The target is a type II toxin-antitoxin system VapC family toxin from Gammaproteobacteria.

Target sequence: MTKVFLLDTHTFLWMVSDDVRLKAAEKHIMNAEQLYLSMASWWEIAIKINIGKSSYDYAELLTIAKKMHLDFLPITPQHGQTLLTLPFIHRDPFDRMLVAQAISEQIPLLTHDQTLTSYSSFVILF

Starting binder sequence: EIEAEAEEASESSADRRRAYLSKEVRKAFFKIFKKFRKRMKEKKKNKKNPNNPDNFSGSSDSETFAAFIKRFDKLEEKLEEAKKERA

Here is the predicted structure of the unmutated complex.
């Protein structure tokens, strides 16, 4: 089993809310030696809280991420270079950055979004 | 040089123990936080039903997020101490 995962934004938020859709990913999450949360996901969340489109408490989310020992994955120029190679399957810039990071870092991206699986074998559907 | 080798070995062992502790703490937090979230979801459901007796303002027994974190921090300390005693 893979020991390292990059979480997509929804998966992290489902861990916070204990959403039933998380059940298929629980084995991966519980057994992982390392879980990453992208700064792209974190900025998306922060933006949505700031503009009133999310009711999550920023300080609570940060505390939860730390207690779950998630590692924040910074965005690098290499990730941007990889992004340029992606086909235009869809247009969500946050998801495209997550896929680029997964490819560049060779870390599986754990997602419930089937549309992302067309980008790369590094995308793992749960 | 001997001291340097011992220091490297100690750091490698500490890194492995830190990774193991991180995984075990995450598993414990996830399981306990999941139970906390389920209780919070039930309280939201009861608030939407104002005639529900369980929705009294007197349910001060409800655990806040801050109180939950304090309780988990104590459990985390006990987990780390128990592992030292068994090692």
């Amino acid at each position: 089993m893979t020991k390292v995962f990059l979480l997509d934004t929804h998966t992290f938020l489902w861990m916070v809310s204990d959403d039933v859709r998380l059940k298929a990913a629980e084995k991966h999450i519980m057994n992982a030696e390392q879980l990453y949360l992208s700064m792209a996901s974190w900025w998306e969340i922060a933006i949505k809280i700031n503009i009133g489109k999310s009711s999550y408490d920023y300080a609570e989310l940060l505390t939860i991420a730390k207690k779950m020992h998630l590692d924040f994955l910074p965005i690098t120029p290499q990730h941007g270079q990889t992004l340029l190679t992606l086909p235009f399957i869809h247009r969500d810039p946050f998801d495209r950055m997550l896929v680029a990071q997964a490819i560049s870092e060779q870390i599986p991206l754990l997602t419930h979004d089937q549309t992302l699986t067309s980008y790369s074998s590094f995308v793992i559907l749960f | 040089e001997i001291e340097a080798e011992a220091e490297e070995a100690s750091e490698s062992s500490a890194d492995r123990r830190r990774a193991y502790l991180s995984k075990e703490v995450r598993k414990a937090f996830f399981k306990i936080f999941k139970k906390f979230r389920k209780r919070m979801k039930e309280k939201k459901k009861n608030k939407k039903n104002p005639n529900n007796p369980d929705n009294f303002s007197g349910s001060s027994d409800s655990e806040t997020f801050a109180a939950f974190i304090k309780r988990f921090d104590k459990l985390e300390e006990k987990l780390e101490e128990a592992k030292k005693e068994r090692a």

All structures and binding effects described here are inferred by computation, and none has been observed in an experiment.

The first step applies V25Q/K27L/F29V to the binder, and predicted binding is much weaker. All three positions lie in its first helix, where V25 rests against target H69, K27 against target M30, and F29 across target I64, K67 and M68. The variant cannot be placed reliably, so its new contacts are unknown. Valine probably covers too little of the surface under the F29 ring, though the other two edits may share the blame. The starting sequence remains the working design.

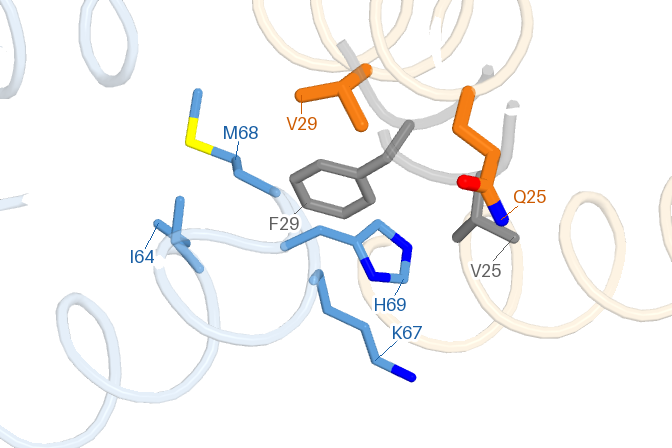
Binder edits F29V and V25Q beside target I64, K67, M68 and H69, with old side chains in gray, new ones in orange and target residues in blue. Each close-up shows one of several predicted models, with close polar atoms joined by dashes; the text follows the consensus of the predictions, so the two can differ.

K27E/R37K/D73P is far inferior by the score. The binder loses D73, which forms a salt bridge from the third helix to target K67, and receives a proline that has no charge and tends to disrupt helices. That is a plausible cause, but the charge reversal beside target M30 may also matter, as may the change to R37, which only grazes target V16. No dependable model of the complex emerges to separate them.

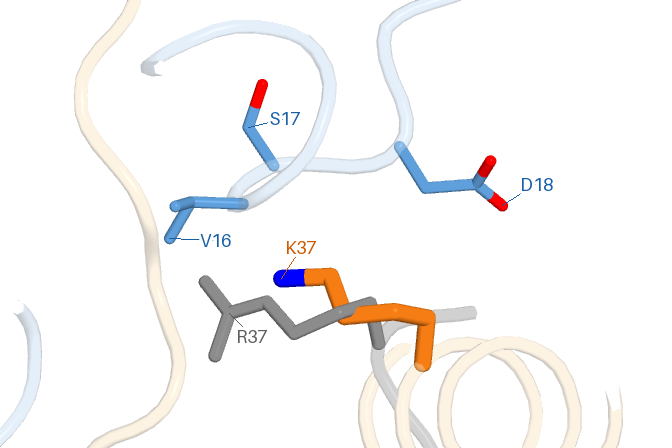
Binder edit R37K near target V16, S17 and D18.

With K23I/R26L, the predicted effect is negative. Binder K23 lies against target N31, while R26 does two jobs: it hydrogen-bonds to the backbone of target A32 and M68, and it presses against the side chains of L35 and M68. Leucine could supply nonpolar contact but has no side-chain donor for those bonds. This may explain the loss, although the variant's position on the target is uncertain.

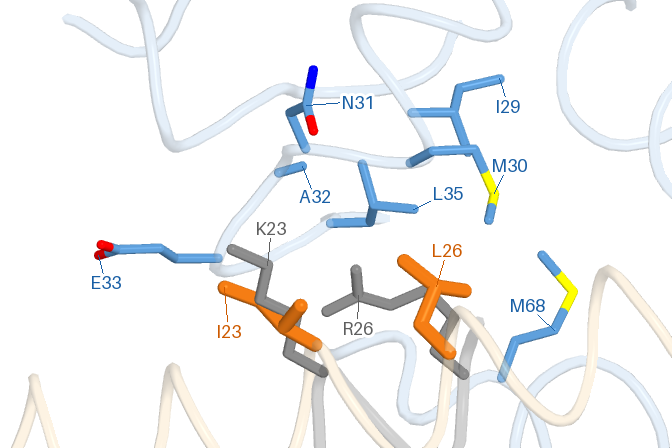
Binder edits R26L and K23I with target I29 through E33, L35 and M68.

S22Y/K23N is expected to be a weaker binder, and here the new contacts can be read. Binder Y22 still touches target H69 but lacks the hydrogen bond that serine made to it. The shorter N23 gives up lysine's contact with target N31 and merely brushes M30 and A32. Both edits thin out this end of the interface, and either could account for the decline.

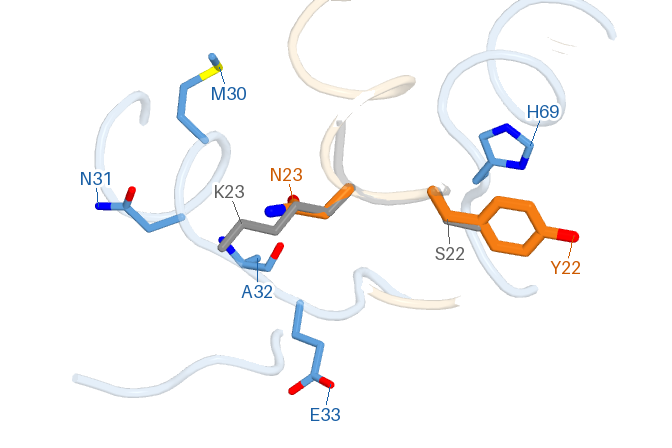
Binder edits K23N and S22Y near target M30 through E33 and H69.

Predicted binding is also weaker for K23E/F33Y/F65Y, which yields no trustworthy placement. In the working design, binder F33 meets target V16 and I64, and F65, in the third helix, meets target E60, T63 and I64. Tyrosine keeps each ring but adds a hydroxyl, which is costly to bury without a hydrogen-bond partner. Reversing the binder's charge next to target N31 is another possible cause.

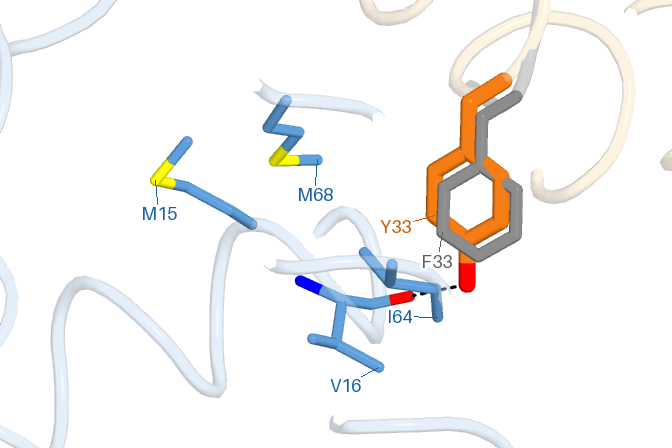
Binder edit F33Y among target M15, V16, I64 and M68.

The step K41F/F65E has a strongly negative predicted effect. Binder K41 makes only glancing contact with target S17, so there is little direct interaction to lose there. F65E, however, would exchange a ring that covers target I64 for a negative charge close to target E60. Repulsion and lost packing are reasonable suspects, but the variant has no reliable bound arrangement in which to check them.

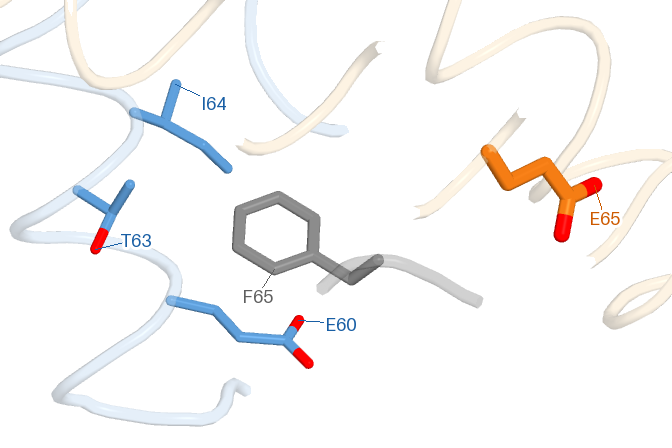
Binder edit F65E, with the variant overlaid on the earlier design's pose, beside target E60, T63 and I64.

F33V/D73W scores as far inferior, and its binding geometry is unresolved. Valine at binder position 33 is nonpolar like phenylalanine, but it may be too short to span target V16 and I64. Tryptophan at position 73 cannot form the salt bridge that aspartate makes with target K67. A hydrophobic contact and a charge pair are disturbed together, so their costs cannot be told apart.

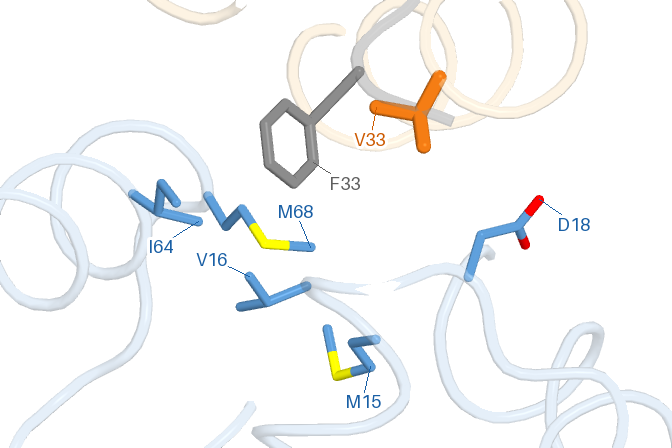
Binder edit F33V with target M15, V16, D18, I64 and M68.

For K23W/R26F/F30M, predicted binding is much weaker. Two flexible, positively charged binder side chains become bulky rings, one beside target N31 and the other where arginine bonds to the target backbone. Meanwhile the binder's F30, which reaches target M15, L22, E26 and M30, gives way to a slimmer methionine. The model settles on no convincing complex, which suggests that added hydrophobicity does not make up for altered shape and lost hydrogen bonds.

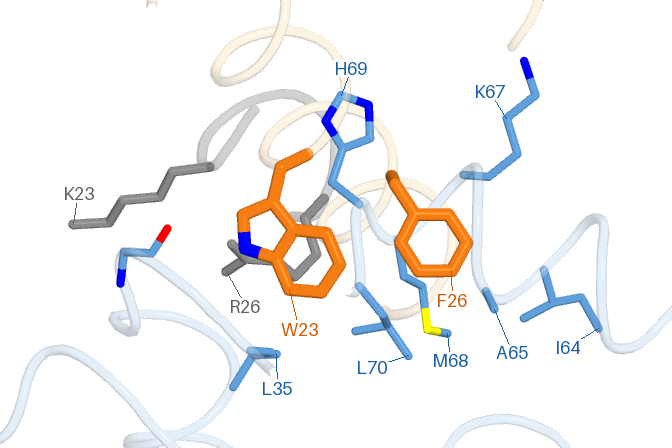
Binder edits R26F and K23W, overlaid on the earlier design's pose, near target E33, L35, I64, M68 and H69.

F65M/I69L leaves predicted binding essentially unchanged. Binder M65 keeps target E60 and I64 but loses T63, while L69 retains target T63 and K67 and adds I64. Elsewhere, binder F33 picks up target M68, and R37 picks up D18. The third helix appears to accept this pair of nonpolar substitutions because together they cover the same target residues as before. With no clear gain, the edits are not kept.

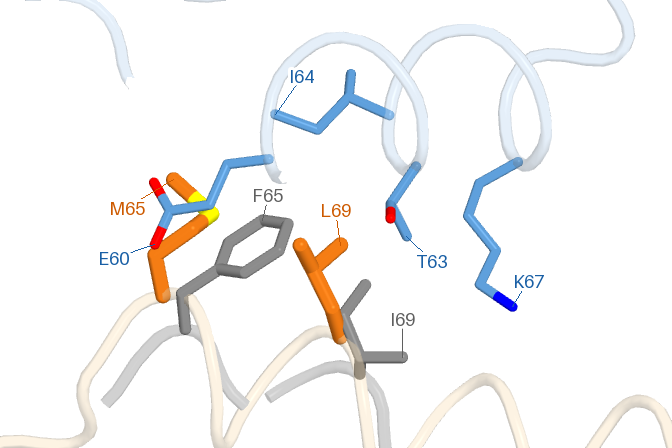
Binder edits I69L and F65M against target E60, T63, I64 and K67.

R26L/F33W/E76R is expected to be a much weaker binder. Leucine again removes the hydrogen bonds from binder R26 to the target backbone, and tryptophan asks for more room beside target V16 and I64. Binder E76 is a second salt-bridge partner for target K67, so arginine there would turn attraction into repulsion. Each is a credible problem, and the modelled complex is too uncertain to rank them.

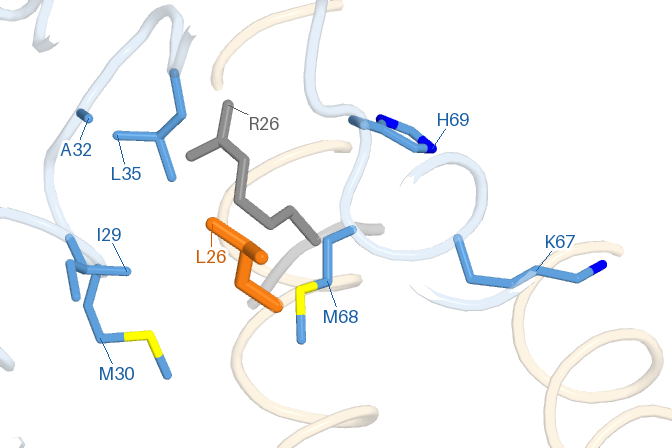
Binder edit R26L among target I29, M30, A32, L35, M68 and H69.

The predicted effect of F29L/E76V is large and negative, again without a reliable placement. Both original binder residues engage target K67: F29 lies against it and against I64 and M68, while E76 pairs with its charge. Lysine has a long hydrocarbon stem and a charged tip, so it can use both kinds of partner. Shrinking the ring and removing the acid may undermine the two interactions at once.

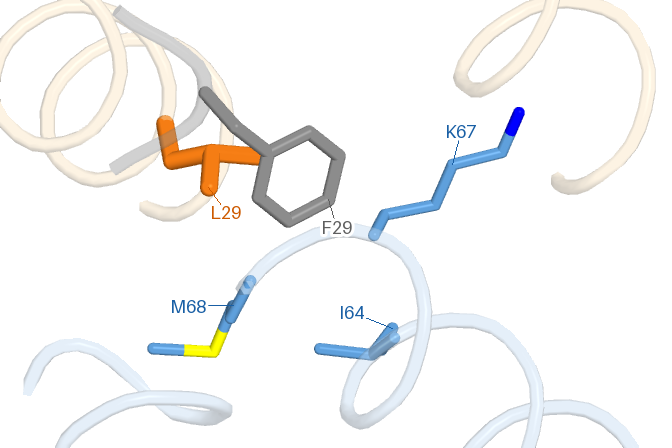
Binder edit F29L facing target I64, K67 and M68.

K27R/F30G is far inferior to the working design by the score. Arginine preserves the length and charge of the binder side chain next to target M30, whereas glycine removes the entire ring that meets target M15, L22, E26 and M30. Glycine also favors helices poorly. Chemistry therefore points to F30G, although neither edit is tested alone and the new contacts cannot be established.

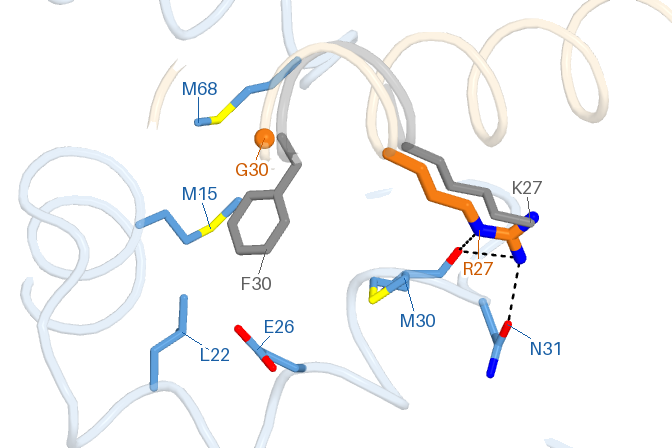
Binder edits F30G and K27R with target M15, L22, E26, M30, N31 and M68.

S22T/F29G/R37K makes predicted binding much weaker and leaves the binder without a well-defined position. Threonine keeps a hydroxyl near target H69, and lysine keeps a positive charge near target V16, so those edits are chemically mild. Glycine leaves nothing to cover target I64, K67 and M68. Variants with valine, leucine and glycine at binder position 29 have now all fared badly, which suggests a need for the ring, though each carried other edits.

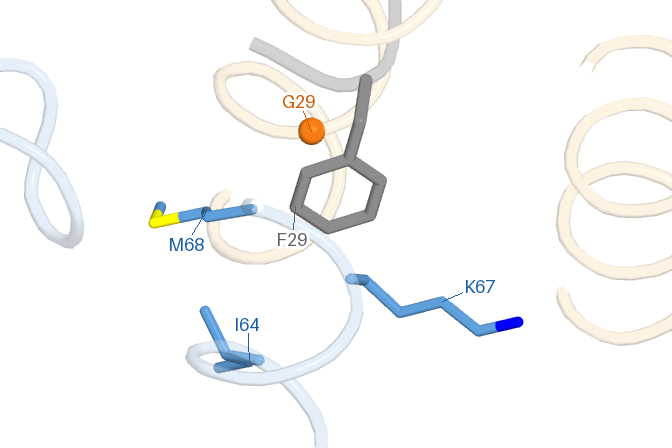
Binder edit F29G opposite target I64, K67 and M68.

A19I/V25L/D73E is expected to be a much stronger binder. Where alanine had no consistent contact, binder I19 reaches target E33. L25 maintains the contact with target H69, and the longer E73 keeps the salt bridge to target K67 while also lying against that side chain. Binder F30 gains target M68, and S22 loses its hydrogen bond to H69, so that bond appears dispensable in this setting. Each edit enlarges a side chain while preserving its character, which may give a closer fit, but the credit belongs to the group. All three enter the working design.

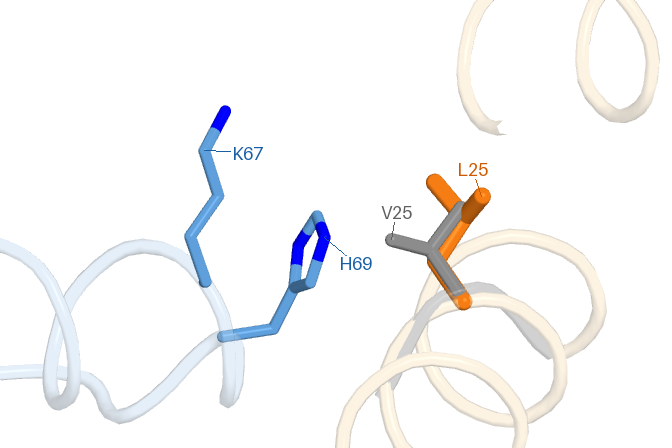
Binder edit V25L beside target K67 and H69.

Against this new working design, R26F/F30Y/F65I is inferior by the score. Binder F26 nestles among target M15, I29, M30, L35 and M68 but makes none of arginine's backbone hydrogen bonds. Y30 loses target L22 and E26, and I65 retains only E60. Binder F29 also loses target I64, and I69 loses K67. A new salt bridge from binder K41 to target D18 and a contact from F33 to target M68 evidently do not compensate. One residue can gain neighbors while the interface as a whole deteriorates.

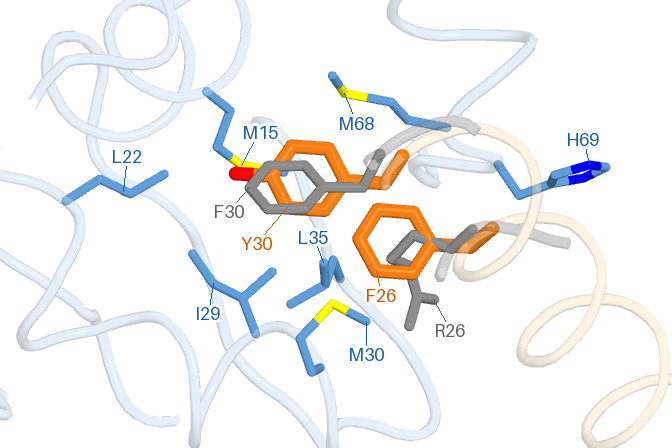
Binder edits R26F and F30Y with target M15, L22, I29, M30, L35 and M68.

K27R/R37V has a positive predicted effect. Binder R27 stays against target M30 and adds hydrogen bonds to the M30 backbone and to N31, as suits an arginine tip with several donors. At position 37, arginine had come to rest on target D18, and the compact valine meets both S17 and D18. Binder F30 trades target M15 for I29. The added hydrogen bonds are an appealing explanation, though valine may contribute, and the result supports blaming glycine for the earlier outcome of K27R/F30G. Both edits are carried forward.

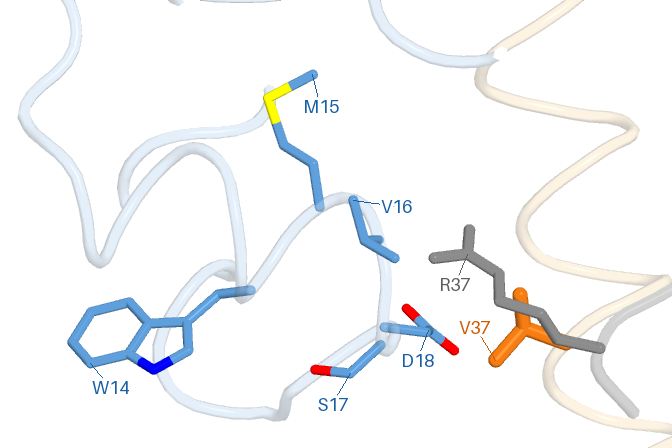
Binder edit R37V next to target W14 through D18.

With E73D/E76Y, predicted binding is weaker. Binder D73 still forms a salt bridge to target K67 but lacks glutamate's additional packing, and Y76 makes no lasting contact with the target, so the second salt bridge disappears. Binder F72 also lets go of target K67 and F29 of I64, while F30 regains M15. The likely lesson is that K67 is better held by two acids and close nonpolar contact than by a single short acid.

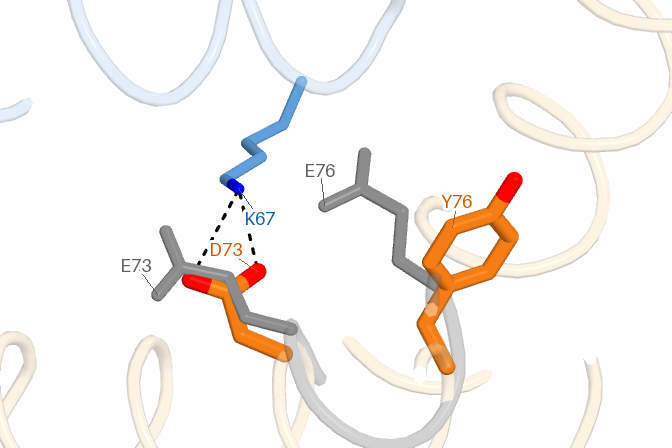
Binder edits E73D and E76Y around target K67.

K41R/T64E is about level with the working design by the score. By now binder K41 hydrogen-bonds to the backbone of target S17 and D18, and arginine keeps those bonds while adding a salt bridge to D18. Binder position 64, in a loop, has no persistent target contact as either threonine or glutamate. Binder F30 gains target M15 and F29 loses I64. The contacts do not make clear why the extra salt bridge brings no net benefit, and the edits are dropped.

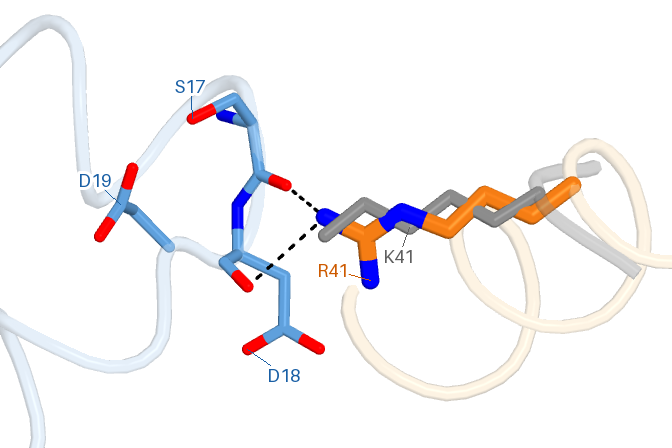
Binder edit K41R near target S17, D18 and D19.

R27K/F65M is expected to be a far weaker binder. Lysine at binder position 27 still touches target M30 but loses the hydrogen bonds to its backbone and to N31. Binder M65 loses target T63, F29 loses I64 and F30 loses I29, while F30 gains M15 and F33 gains M68. Since F65M was tolerated earlier, the loss of arginine looks important. That earlier variant also had I69L to help cover target I64, however, so methionine may carry part of the cost here.

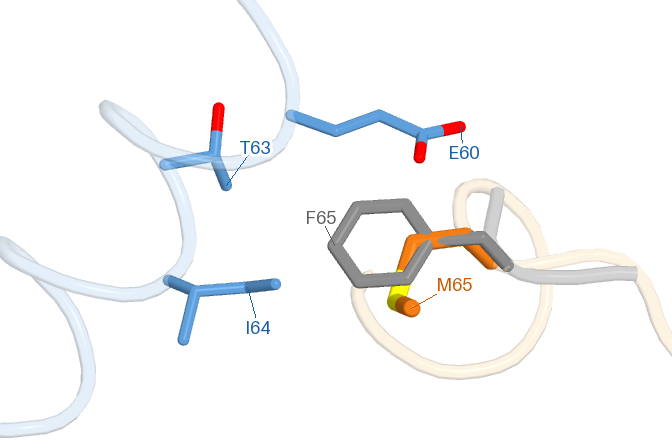
Binder edit F65M against target E60, T63 and I64.

The best design overall is the starting binder with A19I/V25L/K27R/R37V/D73E. Its predicted binding is much stronger than that of the start, and its interface is modelled with confidence.

Final binder sequence: EIEAEAEEASESSADRRRIYLSKELRRAFFKIFKKFVKRMKEKKKNKKNPNNPDNFSGSSDSETFAAFIKRFEKLEEKLEEAKKERA

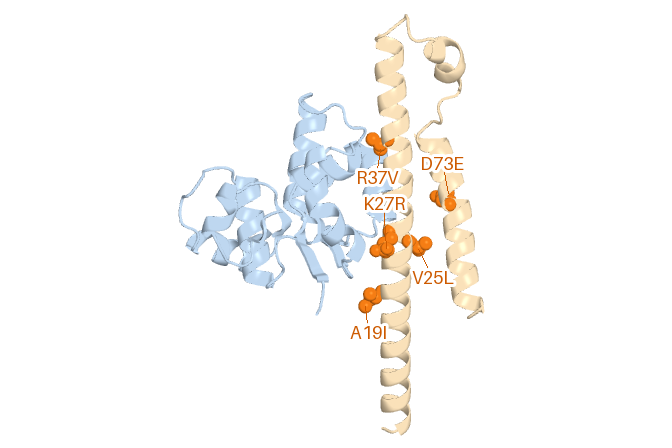
The whole final complex, with the target in pale blue, the binder in pale orange and side chains that differ from the start as orange spheres.

The predictions favor a binder that keeps a cluster of phenylalanines at the center of the interface. Binder F29 covers target I64, K67 and M68, F30 covers L22, E26, I29, M30 and M68, and F33 covers V16 and I64. Every variant that replaces one of these is predicted to bind more weakly, though always alongside other edits. Binder positions 65 and 69 call for sizeable nonpolar side chains over target T63 and I64, with phenylalanine and isoleucine retained and the methionine and leucine pair tolerated.

Around that center, the predictions favor arginine at binder positions 26 and 27, bonding to the target backbone at A32 and M30 and to N31. Target K67 is best served by glutamates at binder positions 73 and 76, with F72 alongside. At the edges, the favored design places I19 against target E33, L25 against H69 and V37 against S17 and D18. It retains K23 at target N31, K34 paired with target E26, and a basic residue at position 41 for the backbone of target S17 and D18.

The changes to avoid, on these predictions, are shrinking the central rings or making them more polar, putting glycine or proline in the contact helices, and placing an acid near target E60. Exchanging the two arginines for hydrophobic residues or removing the acids around target K67 is also disfavored.